Design review: a 64-residue minibinder against a YoaP-like domain-containing protein from Bacteroides fragilis

The binder covered a patch of the target made of several loops and the helical segments beside them. Greasy and aromatic side chains were exposed there alongside backbone groups free to hydrogen-bond, with a few charged residues among them. The target was the YoaP-like domain-containing protein from Bacteroides fragilis, and the sequence used may be only one domain of it. Nobody measured binding: the structures and the outcomes below were all calculated by a structure prediction model.

Target sequence: MPRFTERAKMLHIDNPELTIYYDAQCPFITQNIEQLKQYCDINEIPLSLTEVTTLAQAKDLPGVFNNYGVFYQGKFETVNLLDVEHLKRLLSKQ

Starting binder sequence: GKEAIYEKYKSEIDKMDFLDDEFKKLMIDNMKYYKKRMSEKNLLLIAKHQIRFIYEYAEAFIDN

A model of the two together, with the target as the first chain:
């Protein structure tokens, strides 16, 4: 029986910034990423973006969260496409 | 309709024996979130891309 790797279960990263791992093949993800870039740039919110385009990159992922995963302060937060309202709530919790 | 798209997605996720239950729940909850927010056309498209990604990169997540 297959098992997720220990790395795939960690759901933790060293980067404290808002960080998104994503697959740009889905146009809704691409649109979301562009909206977040604009919002974060204007509001001076550090944003780290990592596009997954190869199996090797997928093997280096800090978890199993499908084609879109959001981390903040090193912790996995959501797989939902992050809108500005959710982003504001996420930033205010910490 | 959107309910049918969601149920087909859930059925596809449930069939994936290589996924653990926590990941399946995460994906199913994610699709429920999108169902509430997306048009039928957009829901179908994002569901297809999520299934494609899982199969395309499945070996990255699984010990053999």
């Amino acid at each position: 029986m297959p098992r997720f790797t220990e790395r795939a279960k960690m759901l933790h990263i060293d980067n404290p910034e808002l960080t998104i791992y994503y697959d740009a093949q889905c146009p809704f993800i691409t649109q979301n990423i562009e909206q977040l870039k604009q919002y974060c740039d204007i509001n001076e919110i550090p944003l780290s973006l990592t596009e997954v385009t190869t199996l090797a990159q997928a093997k280096d992922l800090p978890g199993v969260f499908n084609n879109y995963g959001v981390f903040y302060q090193g912790k996995f937060e959501t797989v939902n496409l992050l809108d500005v309202e959710h982003l504001k709530r996420l930033l205010s919790k910490q | 309709g959107k309910e049918a798209i969601y149920e087909k997605y859930k059925s596809e996720i449930d069939k994936m024996d290589f996924l653990d239950d926590e990941f399946k729940k995460l994906m199913i909850d994610n699709m429920k979130y999108y169902k509430k927010r997306m048009s039928e056309k957009n829901l179908l498209l994002i569901a297809k891309h999520q299934i494609r990604f899982i199969y395309e990169y499945a070996e990255a997540f699984i010990d053999n």

In the starting model, helix 2 of the binder ran past the target's Phe4, the loop from Val64 to Asn66, and the loop from Val79 to Leu81. Phe23, Leu26, Met27, Asn30, Tyr33 and Tyr34 made those contacts. Helix 3 covered the rest. Its early part met the target's Pro27 and Phe28, its middle met Asp23, Gln25 and Asn66, and its later part met the stretch from Val52 to Lys59. The binder's tail paired with the target's first few residues. Each design below was built on the running best at that point and compared with it.

1. Design 1 put tyrosine in place of Phe23, on helix 2. Predicted affinity was essentially unchanged, so the starting design remained the running best. Phe23 had packed on the target's Phe4, Val64, Phe65 and Asn66. Tyr23 kept the first three contacts and hydrogen-bonded to Asn66, while the binder's Ile54 lost its own contact with Asn66. The new polar contact probably brought little net benefit because the aromatic packing was already in place.

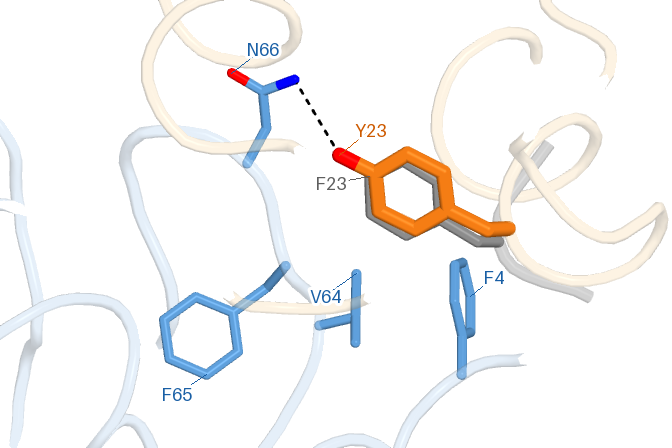
Tyrosine (orange) in place of the binder's Phe23 (gray), beside the target's Phe4, Val64, Phe65 and Asn66 (blue). Here and below, any dashes link polar atoms that lie close in one sampled model; the text follows the consensus of the predictions, so the two can differ.

2. Design 2 combined glutamine in place of Phe23 with valine in place of Leu26, one turn further along helix 2. Computed binding stayed level, and neither mutation was kept. Gln23 still lay against the target's Phe4 and Val64 but no longer reached Phe65 or Asn66. Val26 still packed on Val79, as Leu26 had. Nearby, Met27 lost Val79 and His49 lost Gln25, while Ile46 gained Phe28. These small exchanges may have offset one another, and the pair cannot show what either mutation did alone.

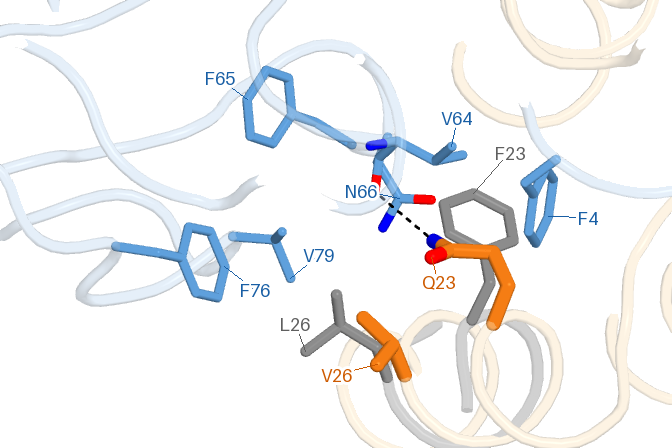
Glutamine in place of Phe23 and valine in place of Leu26, near the target's Phe4, Val64, Phe65 and Val79.

3. Design 3 carried arginine in place of Tyr34, on helix 2, and tyrosine in place of Phe61, near the end of helix 3. Predicted affinity decreased, and the running best stood. Tyr34 had hydrogen-bonded to the backbone of the target's Val79 and Leu81 and packed on Asn80 and Leu81. Phe61 had packed on Val64 and paired backbone to backbone with Thr5. The model could not place either new side chain reliably, so their contacts cannot be read. Exchanging an aromatic ring for a charged chain at position 34 may have contributed, but the two effects were not separated.

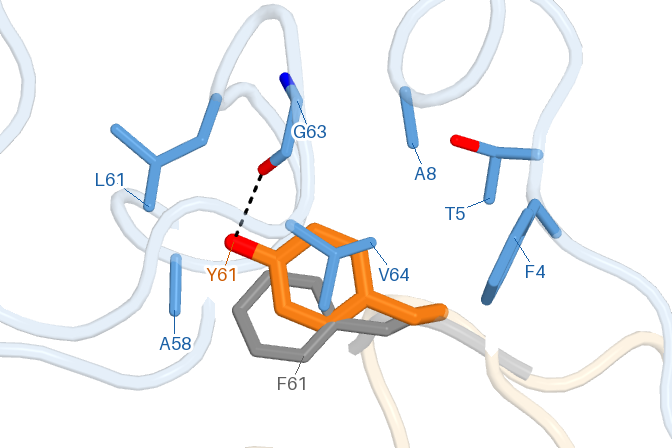
Tyrosine in place of Phe61, near the target's Phe4, Thr5, Ala8 and Val64.

4. Design 4 placed proline in place of Asn42, near the start of helix 3. Computed binding went up, and Pro42 was carried forward in the new running best. Asn42 had packed on the target's Phe28, and Pro42 packed on the same residue. With no other contact changed, the likeliest reason is that a less polar side chain suits an aromatic neighbor better.

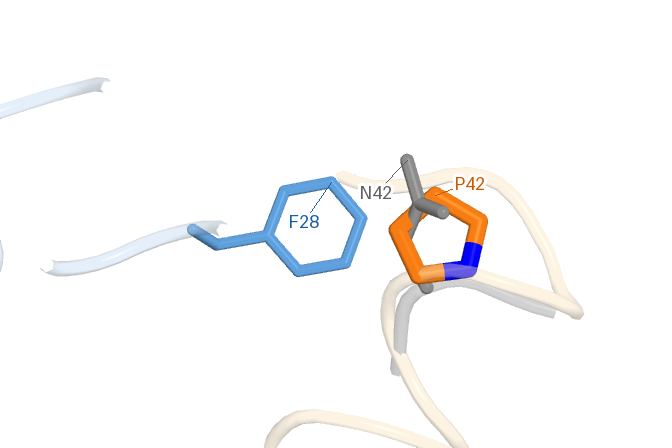
Proline in place of Asn42, facing the target's Phe28.

5. Design 5 joined tyrosine in place of Glu59 with histidine in place of Phe61, both late in helix 3. Predicted affinity dropped sharply, and the running best was retained. The binder's Glu59 had packed on the target's Leu55 and formed a salt bridge with the target's Lys59, while Phe61 had packed on Phe4 and Val64. Neither replacement settled into a dependable position. Tyrosine cannot supply the negative charge that paired with Lys59, and histidine is more polar than the phenylalanine it replaced. Either change could have been costly, and the design does not say which mattered more.

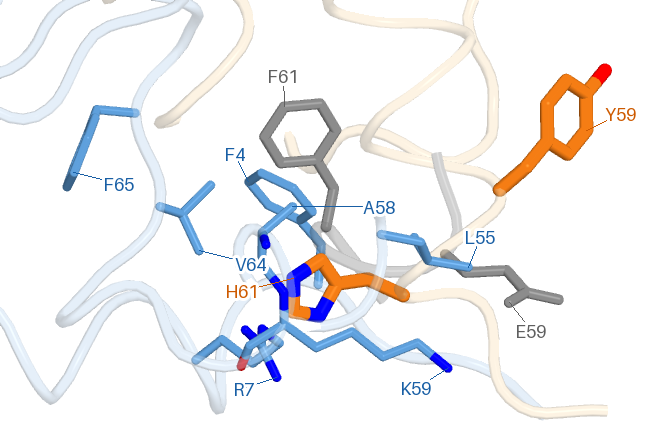
Tyrosine in place of Glu59 and histidine in place of Phe61, laid onto the earlier design's pose near the target's Phe4, Leu55, Lys59 and Val64.

6. Design 6 introduced proline in place of Asp20, in the loop before helix 2, and isoleucine in place of Leu45, on helix 3. Computed binding increased, and both mutations entered the running best. Pro20 still packed on the target's Phe4, and Ile45 still packed on Pro27 and Phe28. Around them, Glu22 gained Phe4 as Leu19 lost it, the backbone of Gln50 bonded to Asn66, and Phe61 regained its backbone pairing with Thr5. Removing a charge beside Phe4 may have helped, but the gain belongs to the pair.

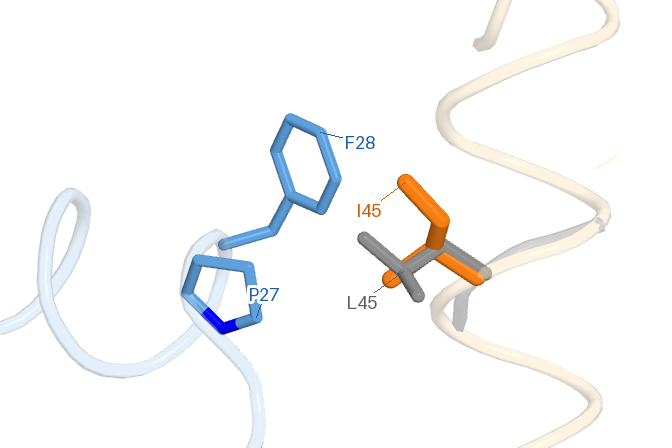
Isoleucine in place of Leu45, against the target's Pro27 and Phe28.

7. Design 7 tried glutamate in place of Asp63, in the binder's C-terminal tail. Predicted affinity was flat, and Asp63 stayed in the running best. Both residues paired backbone to backbone with the target's Arg3 and packed on Thr5. Asp63 had also packed on Arg3, whereas Glu63 packed on Phe4 instead. The negative charge was preserved and the contacts were merely rearranged, which fits the lack of change.

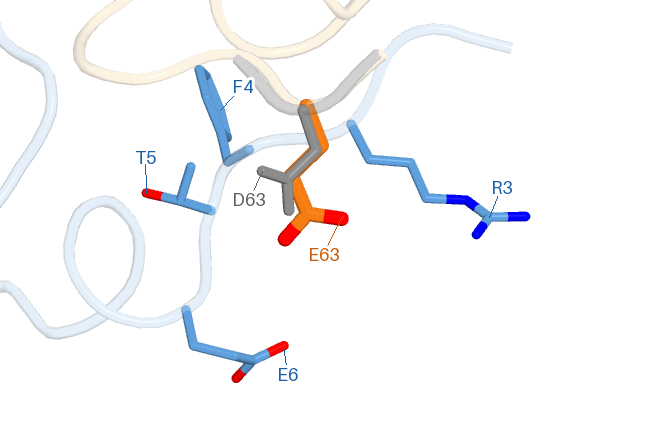
Glutamate in place of Asp63, near the target's Arg3, Phe4 and Thr5.

8. Design 8 paired leucine in place of Phe53 with tryptophan in place of Tyr57, one turn apart on helix 3. Computed binding went down, and the running best was unchanged. Leu53 kept its contacts with the target's Asp23, Asn66 and Asn67. Trp57 still covered the stretch from Val52 to Ala58, but the hydrogen bond from Tyr57 to the backbone of Thr53 was gone. On helix 2, Tyr34 gave up its backbone bonds to Val79 and Leu81, while Asn30 and Tyr33 picked up bonds to the same two residues. The lost Tyr57 bond is a plausible cost, though the pairing leaves the cause open.

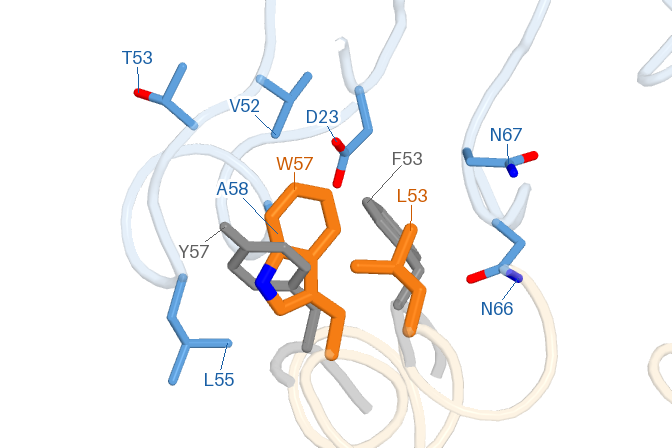
Leucine in place of Phe53 and tryptophan in place of Tyr57, near the target's Asp23, Thr53, Leu55, Ala58 and Asn66.

9. Design 9 set histidine in place of Phe23. Predicted affinity fell, and Phe23 remained. His23 held on to the target's Phe4 and Val64 but lost Phe65. Elsewhere, Tyr34 lost its bond to the backbone of Val79, and the backbone of Gln50 lost its bond to Asn66. The missing Phe65 contact is not a sufficient explanation, because glutamine at this position had lost it too, in Design 2, without a predicted penalty. The contacts leave this result only partly explained.

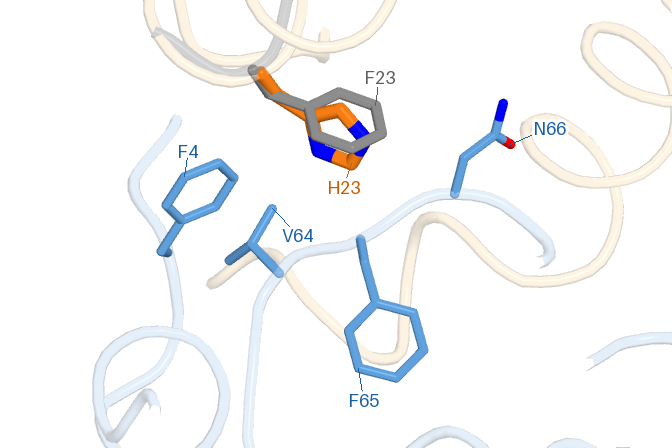
Histidine in place of Phe23, near the target's Phe4, Val64, Phe65 and Asn66.

10. Design 10 brought in tyrosine in place of Phe23 together with valine in place of Gln50, on helix 3. Computed binding rose, and both mutations were carried forward. Tyr23 packed on the target's Phe4 and Phe65 and hydrogen-bonded to the backbone of Phe65. Val50 made only slight contact with Asn66 and Asn67, where Gln50 had packed on Asn66 and bonded to it through its backbone. Tyr33 gained a bond to the backbone of Leu81, and Phe61 gained Phe65, while Pro20 lost Phe4. The new Tyr23 bond may have helped, but tyrosine alone had made no difference in Design 1, so the credit stays shared.

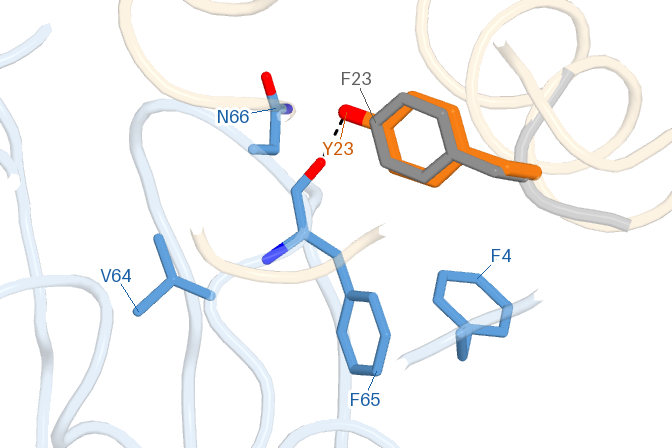
Tyrosine in place of Phe23, near the target's Phe4, Val64, Phe65 and Asn66.

11. Design 11 returned leucine in place of Ile45. Predicted affinity decreased, and Ile45 was retained. Ile45 had packed on the target's Pro27 and Phe28, whereas Leu45 only grazed Cys26. The two side chains are equally greasy and have the same number of atoms, so the difference probably lies in shape: the isoleucine branch appeared to fill this spot better.

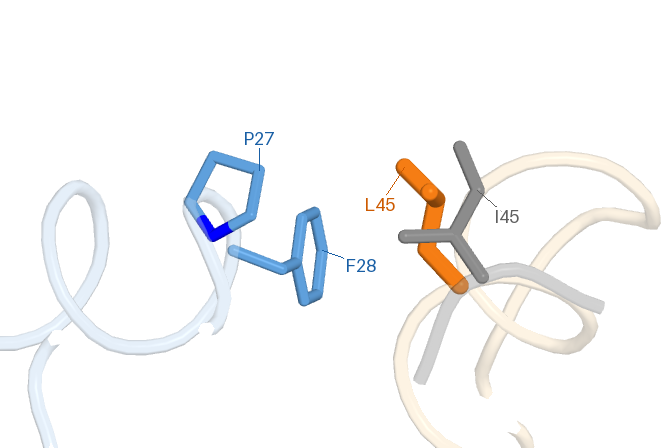
Leucine in place of Ile45, near the target's Pro27 and Phe28.

12. Design 12 put tyrosine in place of Leu26, in the middle of helix 2. Computed binding went down steeply, and Leu26 stayed. Leu26 had packed on the target's Phe65 and Val79. Tyr26 touched neither and met Val64 instead, while the binder's Phe61 lost its contact with Phe4. The larger ring was probably too bulky for the space leucine had occupied.

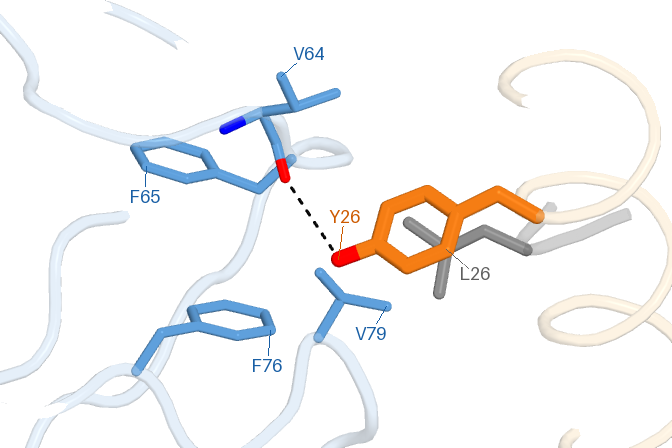
Tyrosine in place of Leu26, near the target's Val64, Phe65, Phe76 and Val79.

13. Design 13 combined lysine in place of Val50 with histidine in place of Tyr57. There was a large fall in predicted affinity, and the running best held. Lys50 actually gained contacts, packing on the target's Asn66 and hydrogen-bonding to Asn66 and Asn67. His57 kept only Ala58, losing Val52, Thr54, Leu55 and the bond to the backbone of Thr53. The smaller ring at position 57 is the likelier source of the loss, though the two mutations were never separated.

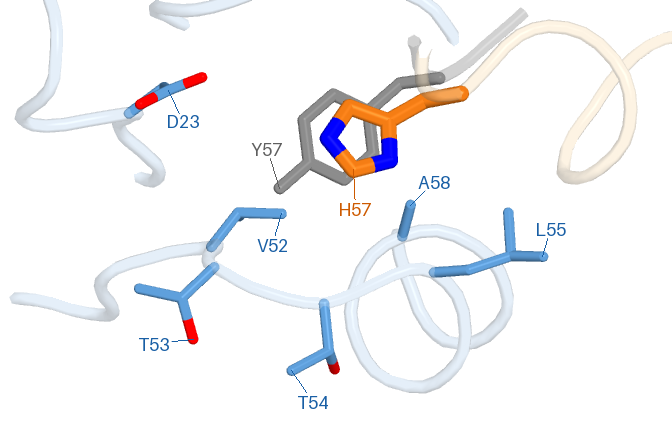
Histidine in place of Tyr57, near the target's Val52, Thr53, Thr54, Leu55 and Ala58.

14. Design 14 placed glutamate in place of Asp63, this time alongside Tyr23 and Val50. Computed binding increased, and Glu63 joined the running best. The backbone pairing with the target's Arg3 and the packing on Thr5 both persisted. Glu63 also packed on Arg3 and formed a salt bridge with it. That salt bridge had been absent in Design 7, where the same mutation changed nothing, so it is a reasonable explanation for the gain.

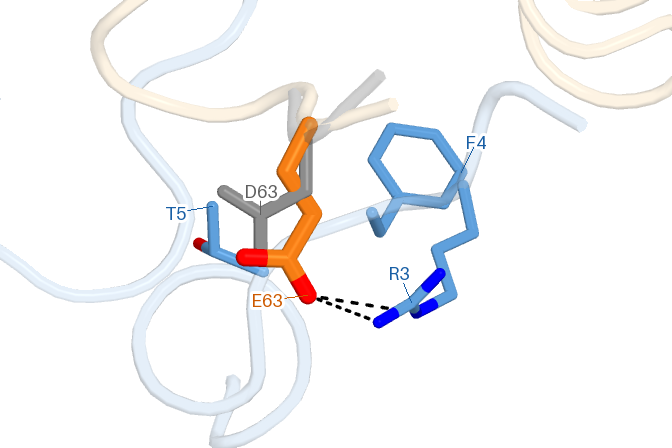
Glutamate in place of Asp63, near the target's Arg3, Phe4 and Thr5.

15. Design 15 tested phenylalanine in place of Leu26. Predicted affinity decreased by a wide margin, and leucine was kept. Phe26 stayed on the target's Val79 but exchanged Phe65 for Phe76. The binder's Glu59 also lost its salt bridge with the target's Lys59. Phenylalanine is as greasy as leucine, so size again looks like the likelier problem.

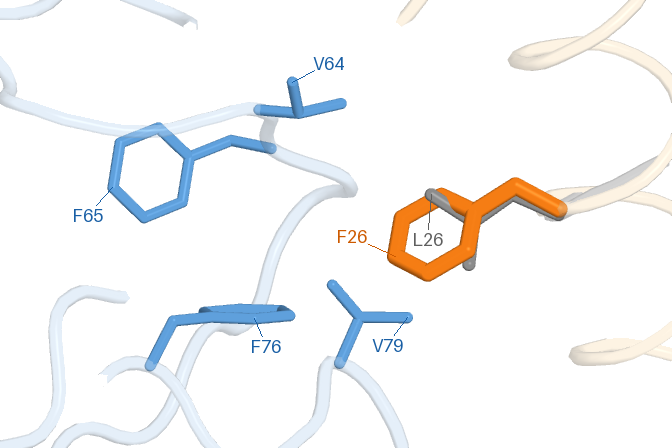
Phenylalanine in place of Leu26, near the target's Val64, Phe65, Phe76 and Val79.

16. Design 16 made two changes on helix 3, lysine in place of Glu56 and aspartate in place of Glu59. Computed binding collapsed, and both glutamates remained. Glu56 had sat near the target's Asp23, a like charge, yet Lys56 formed no lasting contact there. Asp59 also lost touch with the target, giving up the packing on Leu55 and the salt bridge with the target's Lys59. Arg52 let go of Gln25 as well. Aspartate is shorter than glutamate, which may explain the lost salt bridge, but the share of each mutation is unknown.

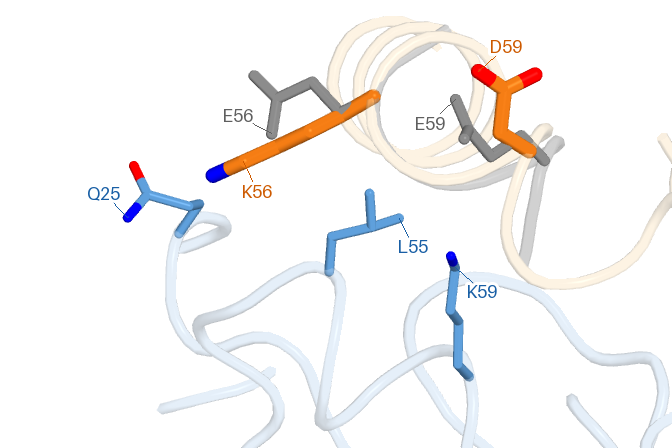
Lysine in place of Glu56 and aspartate in place of Glu59, near the target's Gln25, Leu55 and Lys59.

17. Design 17 carried lysine in place of Tyr57 and leucine in place of Ala60. Predicted affinity again dropped heavily, and neither mutation was adopted. Lys57 formed a salt bridge with the target's Asp23 but abandoned Thr54, Leu55, Ala58 and the backbone of Thr53. Leu60 kept Ala58 and Lys59 and added Leu55, which the binder's Glu59 then lost. One new charge pair probably did not repay the lost aromatic packing, although the larger residue at position 60 may also have played a part.

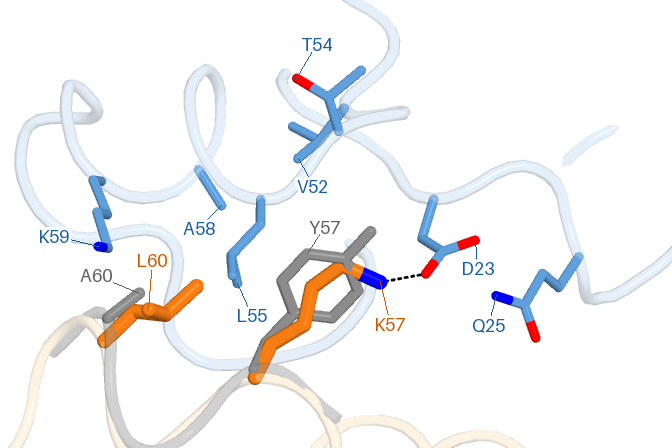
Lysine in place of Tyr57 and leucine in place of Ala60, near the target's Asp23, Thr54, Leu55, Ala58 and Lys59.

18. Design 18 substituted histidine in place of Phe18, in the loop ahead of helix 2. Computed binding went down severely, and Phe18 was retained. Both residues made only marginal contact with the target's Pro2. Other contacts shifted: the binder's Phe61 exchanged Phe4 for Ala8, Phe53 lost Phe65, and Glu59 lost its salt bridge with the target's Lys59. Position 18 itself offers no direct explanation at the interface.

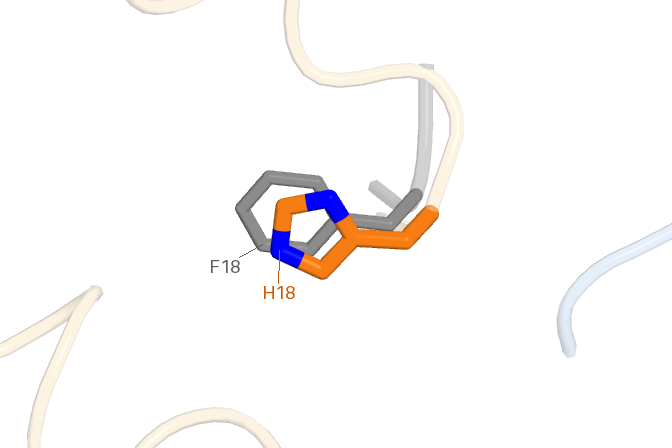
Histidine in place of Phe18, with no target residue close enough to be drawn.

The overall best was Design 14, which carried Pro20, Tyr23, Pro42, Ile45, Val50 and Glu63. Its predicted affinity was far higher than that of the starting design, and its modelled interface was confident.

Final binder sequence: GKEAIYEKYKSEIDKMDFLPDEYKKLMIDNMKYYKKRMSEKPLLIIAKHVIRFIYEYAEAFIEN

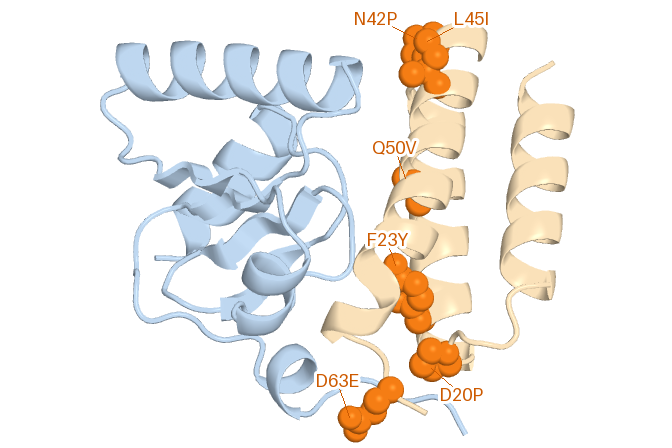
The whole final complex, with the target in pale blue, the binder in pale orange, and the side chains that differ from the start shown as orange spheres.

Taken together, the predictions favor a binder that meets this target with well-fitted greasy and aromatic side chains, supported by a few charge pairs at the edges. On helix 2, position 26 calls for leucine, since phenylalanine and tyrosine were each strongly unfavorable alone; valine was tolerated in a pair. Position 23 suits tyrosine in the final setting, though its benefit appeared only together with Val50, and histidine is best avoided there.

On helix 3, the target's Pro27 and Phe28 favor proline at position 42 and isoleucine, rather than leucine, at position 45. Tyrosine at position 57 both packs and hydrogen-bonds; tryptophan, histidine and lysine all appeared in designs that lost predicted affinity, always with a second mutation. The same caution applies to Phe61, where tyrosine and histidine were tried only in pairs, and to Glu59, whose salt bridge with the target's Lys59 seems worth keeping.

At the tail, glutamate at position 63 is favored when it can reach the target's Arg3. Proline at position 20 came in with Ile45, so its own value is unproven. Phe18 should be left alone even though it scarcely meets the target. Above all, the predictions advise against adding bulk at position 26, or giving up the aromatic ring at position 57 for a new charge.